# Reshaping a Minibinder for Ribosomal Protein uS8m

A histidine near the N terminus of the target sits among side chains from two binder helices, serving as both a hydrogen-bond partner and a packing surface. The target is uS8m, a protein of the small mitochondrial ribosomal subunit from Sordariomyceta fungi, and its partner is a 79-residue minibinder. Every structure here, and every gain, loss or tie, is computed rather than measured.

Target sequence: MPIHAITNSCAHLQNAARARLGLTSIPNSKYNLRLALAMHRAGLVSSVTRGGPTPPPPESLLTHESEPVTTANVATRRIWLGLKYWGDKPVMSKLQAVSKPSRKITAKINELEKVARGFRVGHLKGLDLGECLFVSTDLGVLEIREALEKKVGGLVLCRVS

Starting binder: YYEFPLLSDEEHAEAERHLEEYIREYPDREPAQEVLENYIYYLDNVGQYSLGLAILYKYRRYFDPEVYRDLDEHLKENQ

That histidine is His4. Elsewhere, the binder's first two helices meet a target loop carrying Thr71, Val74 and Ala75, while its N-terminal loop runs past target Leu33 and Arg50. Each candidate is built from, and compared with, the incumbent, the best design so far.

## Tyr2Leu

Per the model, Tyr2Leu probably leaves affinity about the same. The binder's loop tyrosine lies against target Leu33, Leu37 and Val48 and hydrogen-bonds to the Val48 backbone. Leucine keeps only the Leu33 contact, which suggests that a smaller hydrophobic group suffices. With no gain, the incumbent stays.

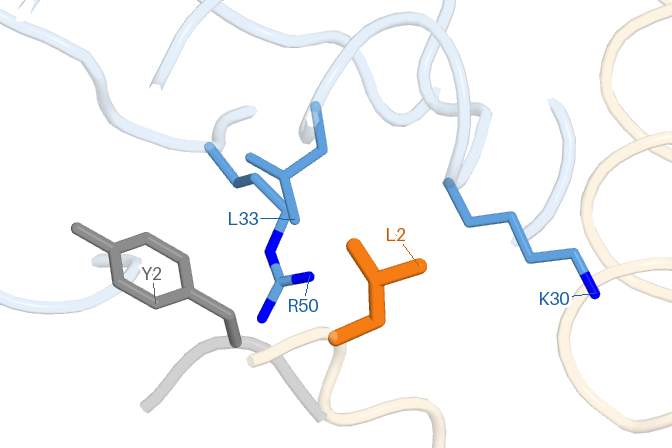
Tyr2Leu, with the old side chain in gray, the new one in orange, and target Lys30, Leu33 and Arg50 in blue. Each close-up shows one of several predicted models, with close polar atoms joined by dashes; the text counts only contacts that most of the models share.

## Asp70His

Modeling suggests that, upon Asp70His, the binder loses affinity. The aspartate, in helix 4, rests on target Pro2 and His4 and hydrogen-bonds to the His4 side chain and the backbone of Ile3 and His4. A carboxylate suits the exposed amides at the start of a helix, and histidine probably substitutes poorly, though the candidate cannot be placed reliably.

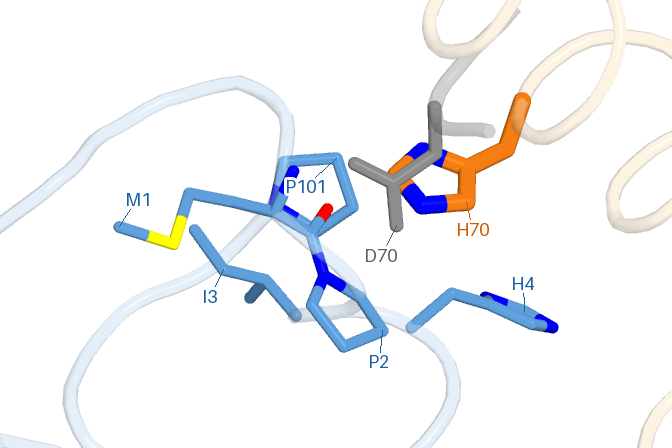
Asp70His beside target Met1, Pro2, Ile3 and His4.

## Glu11Thr

The binder bearing Glu11Thr is predicted to engage the target far less tightly than the incumbent does. The glutamate reaches from helix 1 to target Thr71, while the candidate's pose is uncertain. Short, branched threonine may fail to span the gap or may unsettle the helix.

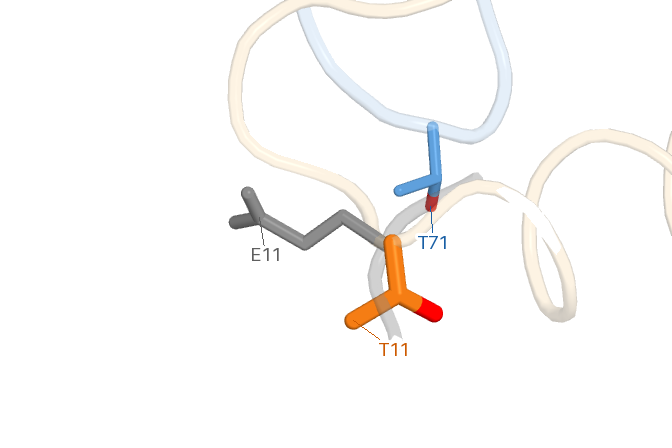
Glu11Thr next to target Thr71.

## Glu66Lys

Following Glu66Lys, the modeled complex shows essentially unchanged binding. This helix 4 glutamate only grazes target Pro101, and lysine finds no lasting partner. Charge seems to matter little at this edge, and the change is not kept.

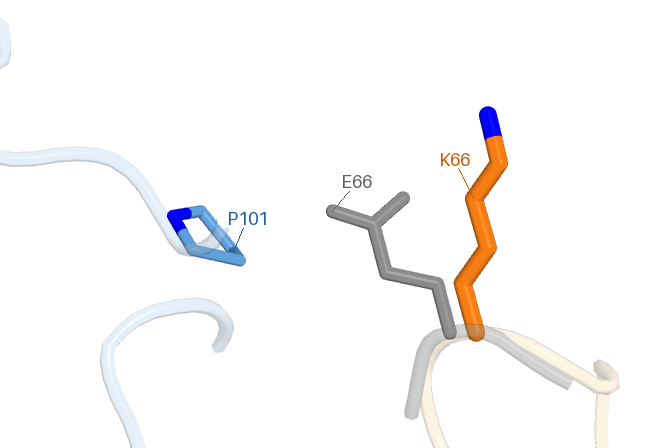
Glu66Lys near target Pro101.

## Tyr1Leu, Glu14His and Leu71Ala

Predicted binding after Tyr1Leu, Glu14His and Leu71Ala is weaker. In the incumbent, the terminal Tyr1 leans on target His64, Glu14 in helix 1 hydrogen-bonds to target Thr71, and Leu71 in helix 4 touches target His4. The candidate has no dependable pose, and the loss cannot be assigned to any one change.

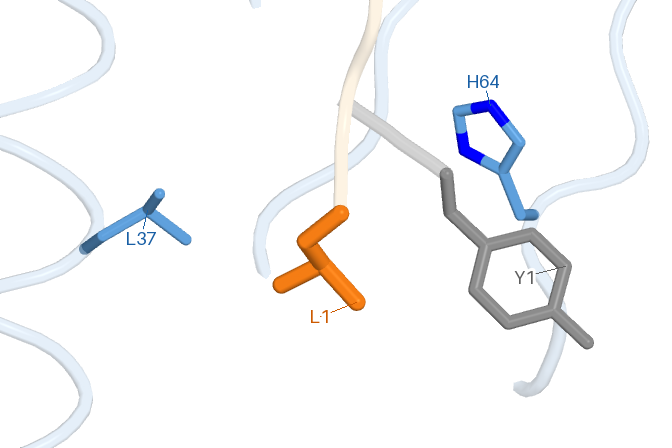
Tyr1Leu with target Leu37 and His64.

## Tyr39Thr

With Tyr39Thr, the target is expected to find the binder a far looser partner. The tyrosine projects from helix 2 onto target Val74. Threonine is probably too small to cover that hydrophobic side chain, although the model cannot settle where it sits.

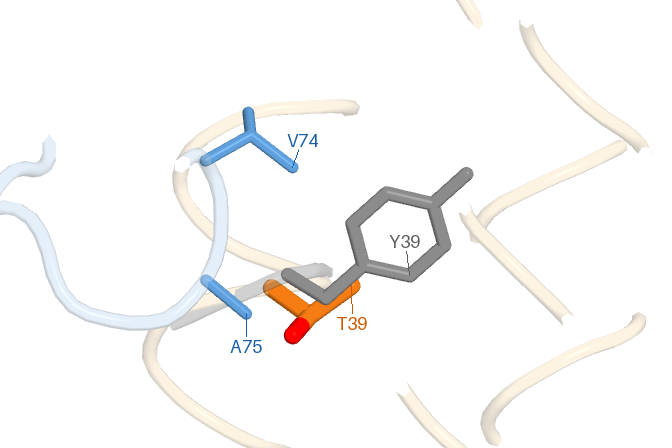
Tyr39Thr beside target Val74 and Ala75.

## Glu34Gly, Tyr39Ile and Leu71Ala

Per the model, combining Glu34Gly, Tyr39Ile and Leu71Ala probably lowers affinity sharply. The original side chains supply a salt bridge from helix 2 to target Arg78 and packing against target Val74 and His4. Glycine cannot form that bridge and tends to loosen helices, but with no trustworthy pose, any of the changes could be responsible.

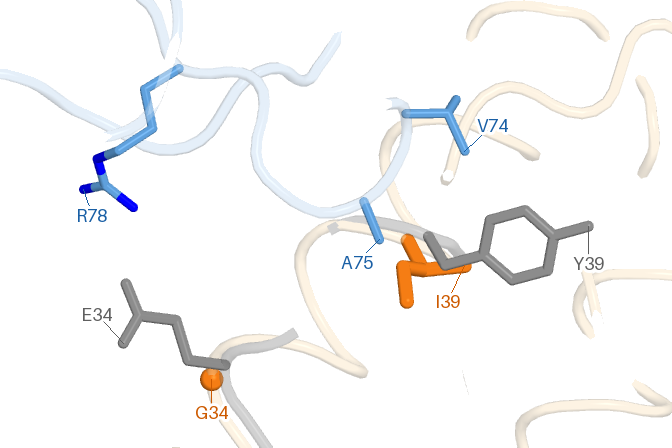
Tyr39Ile and Glu34Gly with target Val74, Ala75 and Arg78.

## Tyr42Lys

Modeling suggests that Tyr42Lys costs the binder a great deal of affinity. One helical turn from binder Tyr39, this ring also covers target Val74. The lysine's placement is unresolved, but a flexible, charged chain is plausibly a poor match for a nonpolar patch.

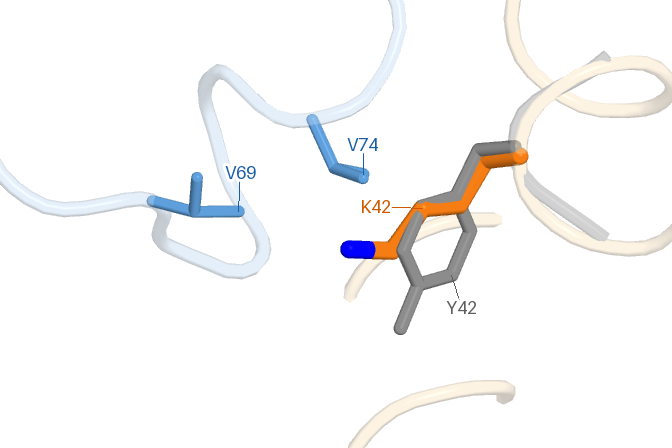
Tyr42Lys near target Val69 and Val74.

## Glu11Ile, Glu34Arg and Tyr39Phe

The binder bearing Glu11Ile, Glu34Arg and Tyr39Phe is predicted to hold the target much less tightly than the incumbent does. The replaced residues meet target Thr71, Arg78 and Val74, respectively, and no clear pose emerges for their successors. Repulsion between the new arginine and target Arg78 is one possible cause. Whether phenylalanine alone could replace the tyrosine remains open.

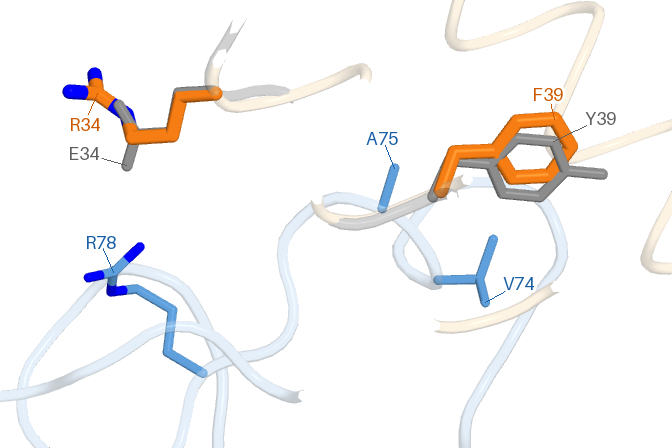
Glu34Arg and Tyr39Phe with target Val74, Ala75 and Arg78.

## Asn45Gln

Following Asn45Gln, computed binding is about the same, so the incumbent stands. The helix 2 asparagine hydrogen-bonds to the backbone of target Asn28 and Lys30, whereas glutamine merely rests against Lys30. Binder Asp44 gains a salt bridge to that lysine, while binder Tyr2, Phe4 and Tyr41 each lose some packing. These shifts may cancel.

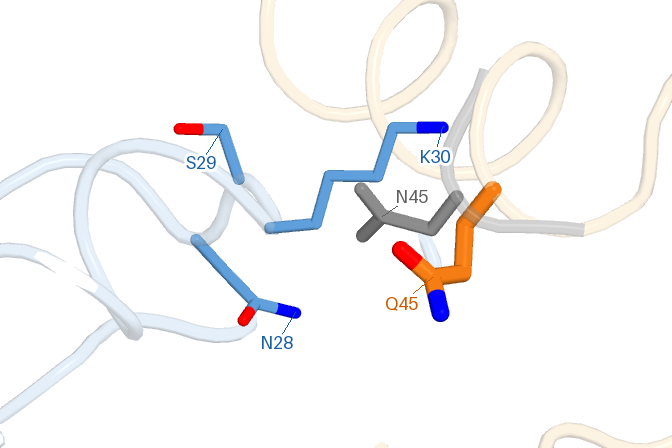
Asn45Gln beside target Asn28, Ser29 and Lys30.

## Val35Ala

Predicted binding after Val35Ala is roughly unchanged. The helix 2 valine sits against target Ala75, which alanine scarcely reaches. That contact appears to contribute little, but trimming it brings no benefit, so valine stays.

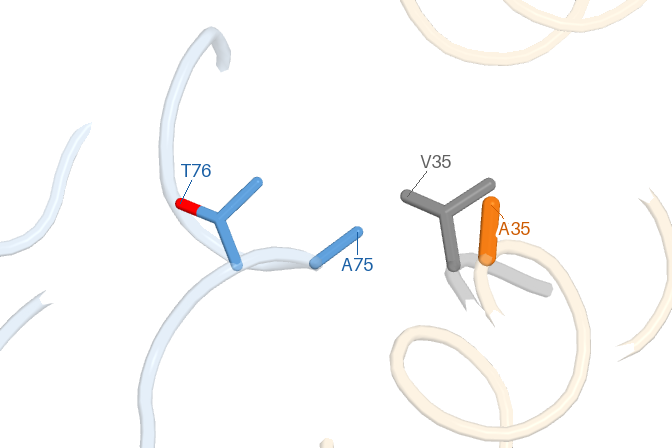
Val35Ala near target Ala75 and Thr76.

## Glu3Arg

If Glu3Arg is introduced, the target is expected to find the binder a much looser partner. This loop glutamate hydrogen-bonds to target Arg50 through its backbone, so the contact alone does not explain the loss. The candidate's pose is uncertain, but placing a positive charge near that arginine may be unfavorable.

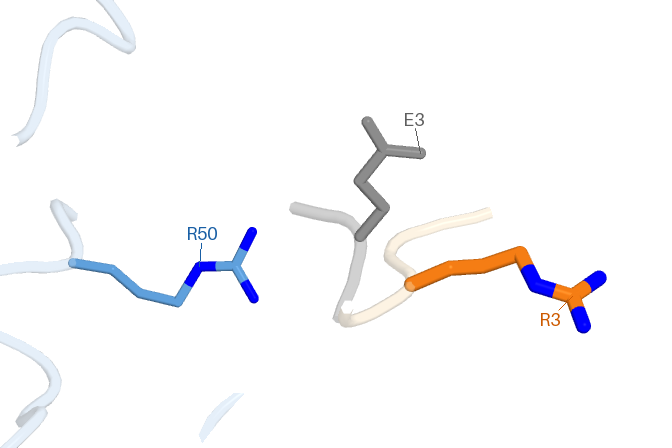
Glu3Arg next to target Arg50.

## Tyr1Asp

Per the model, Tyr1Asp probably boosts affinity, and this candidate becomes the incumbent. The tyrosine lies against target His64, which aspartate only brushes, while binder Tyr39 gains contact with target Ala75. The local contacts do not readily explain the improvement.

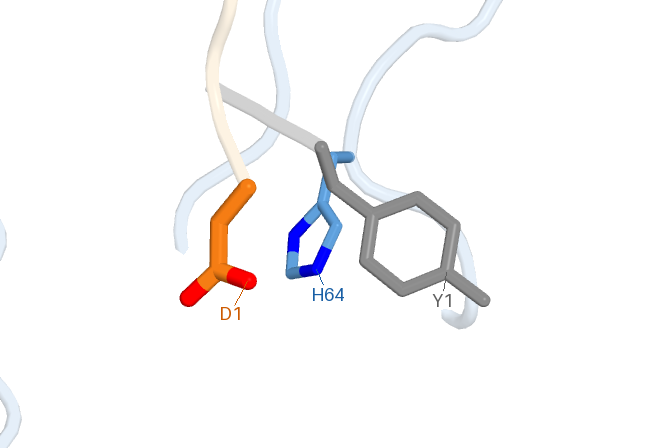
Tyr1Asp beside target His64.

## Phe4Glu, Leu19Ile and Asn45Asp

Modeling suggests that, upon Phe4Glu, Leu19Ile and Asn45Asp, the binder gains affinity, and all three join Asp1 in the incumbent. The loop phenylalanine lies against target Lys30, Leu33 and Arg50. Glutamate instead forms salt bridges with target Arg50 and Arg77 and a hydrogen bond with Asn28.

In helix 1, isoleucine settles onto target Ala75, which leucine hardly reaches. Binder Asp45 keeps the backbone hydrogen bond to target Lys30 but not to Asn28, and binder Tyr2 loses some packing and its bond to target Val48. The new charge pairing is an attractive explanation, but no candidate isolates it.

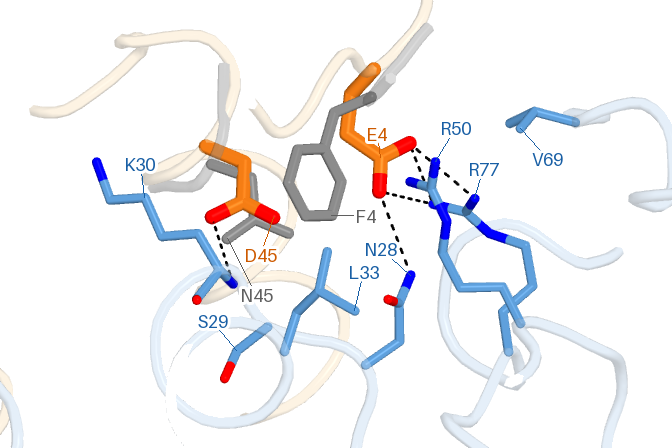
Phe4Glu and Asn45Asp among target Asn28, Lys30, Leu33, Arg50 and Arg77.

## Tyr39Ile

The binder bearing Tyr39Ile is predicted to engage the target far less tightly than the incumbent does, so tyrosine stays. Its ring covers target Val74, while isoleucine yields no reliable pose. Taken with the threonine result, this suggests that hydrophobicity alone is insufficient: the position may need a ring's reach, or may tolerate beta-branching poorly.

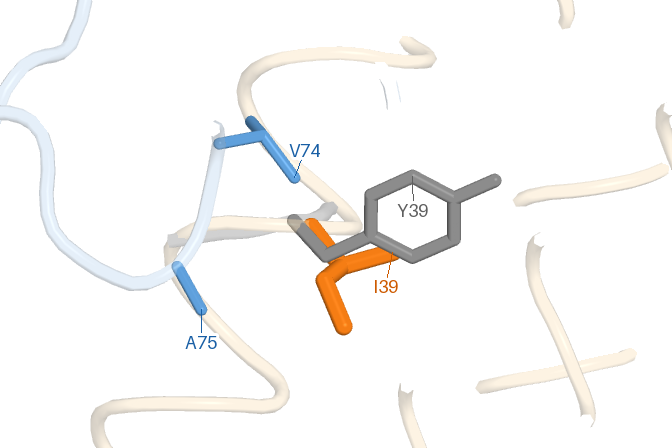
Tyr39Ile beside target Val74 and Ala75.

## Asp45Tyr

Following Asp45Tyr, the modeled complex shows improved binding, and the change is kept. Tyrosine gives up the backbone hydrogen bond to target Lys30 but still lies against that residue. Binder Tyr2 regains its contact with target Leu37 and its bond to Val48, while binder Asp44 loses a hydrogen bond to target Tyr31. A broad ring may suit the lysine's aliphatic stem better than asparagine, glutamine or aspartate does.

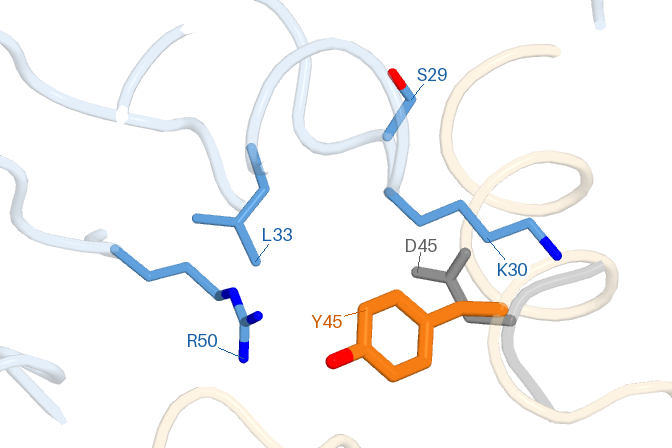
Asp45Tyr with target Ser29, Lys30, Leu33 and Arg50.

## The resulting design

The best design carries Tyr1Asp, Phe4Glu, Leu19Ile and Asn45Tyr, and is predicted to bind far better than the start.

Final binder: DYEEPLLSDEEHAEAERHIEEYIREYPDREPAQEVLENYIYYLDYVGQYSLGLAILYKYRRYFDPEVYRDLDEHLKENQ

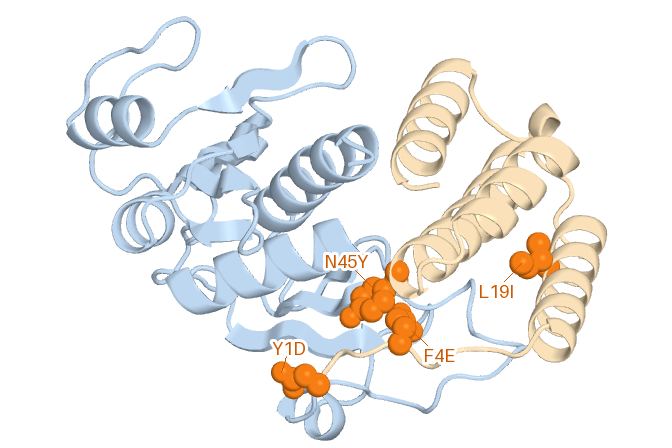
The whole complex, with the target pale blue, the binder pale orange and the changed side chains as orange spheres.

## What this target wants from a binder

The predictions favor tyrosines at binder positions 39 and 42 over target Val74, glutamate at 11 against target Thr71, and aspartate at 70 bonding to target Ile3 and His4. They also favor tyrosine at 45 against target Lys30, and an acidic N-terminal loop. In the final model, binder Asp1 hydrogen-bonds to target His64, and binder Glu4 pairs with target Arg50 and Arg77, although Glu4 and Ile19 are supported only as part of a combination.

Binder positions 2, 35 and 66 appear to tolerate the changes tried. The predictions argue against threonine or isoleucine at 39, lysine at 42, threonine at 11, histidine at 70 and arginine at 3.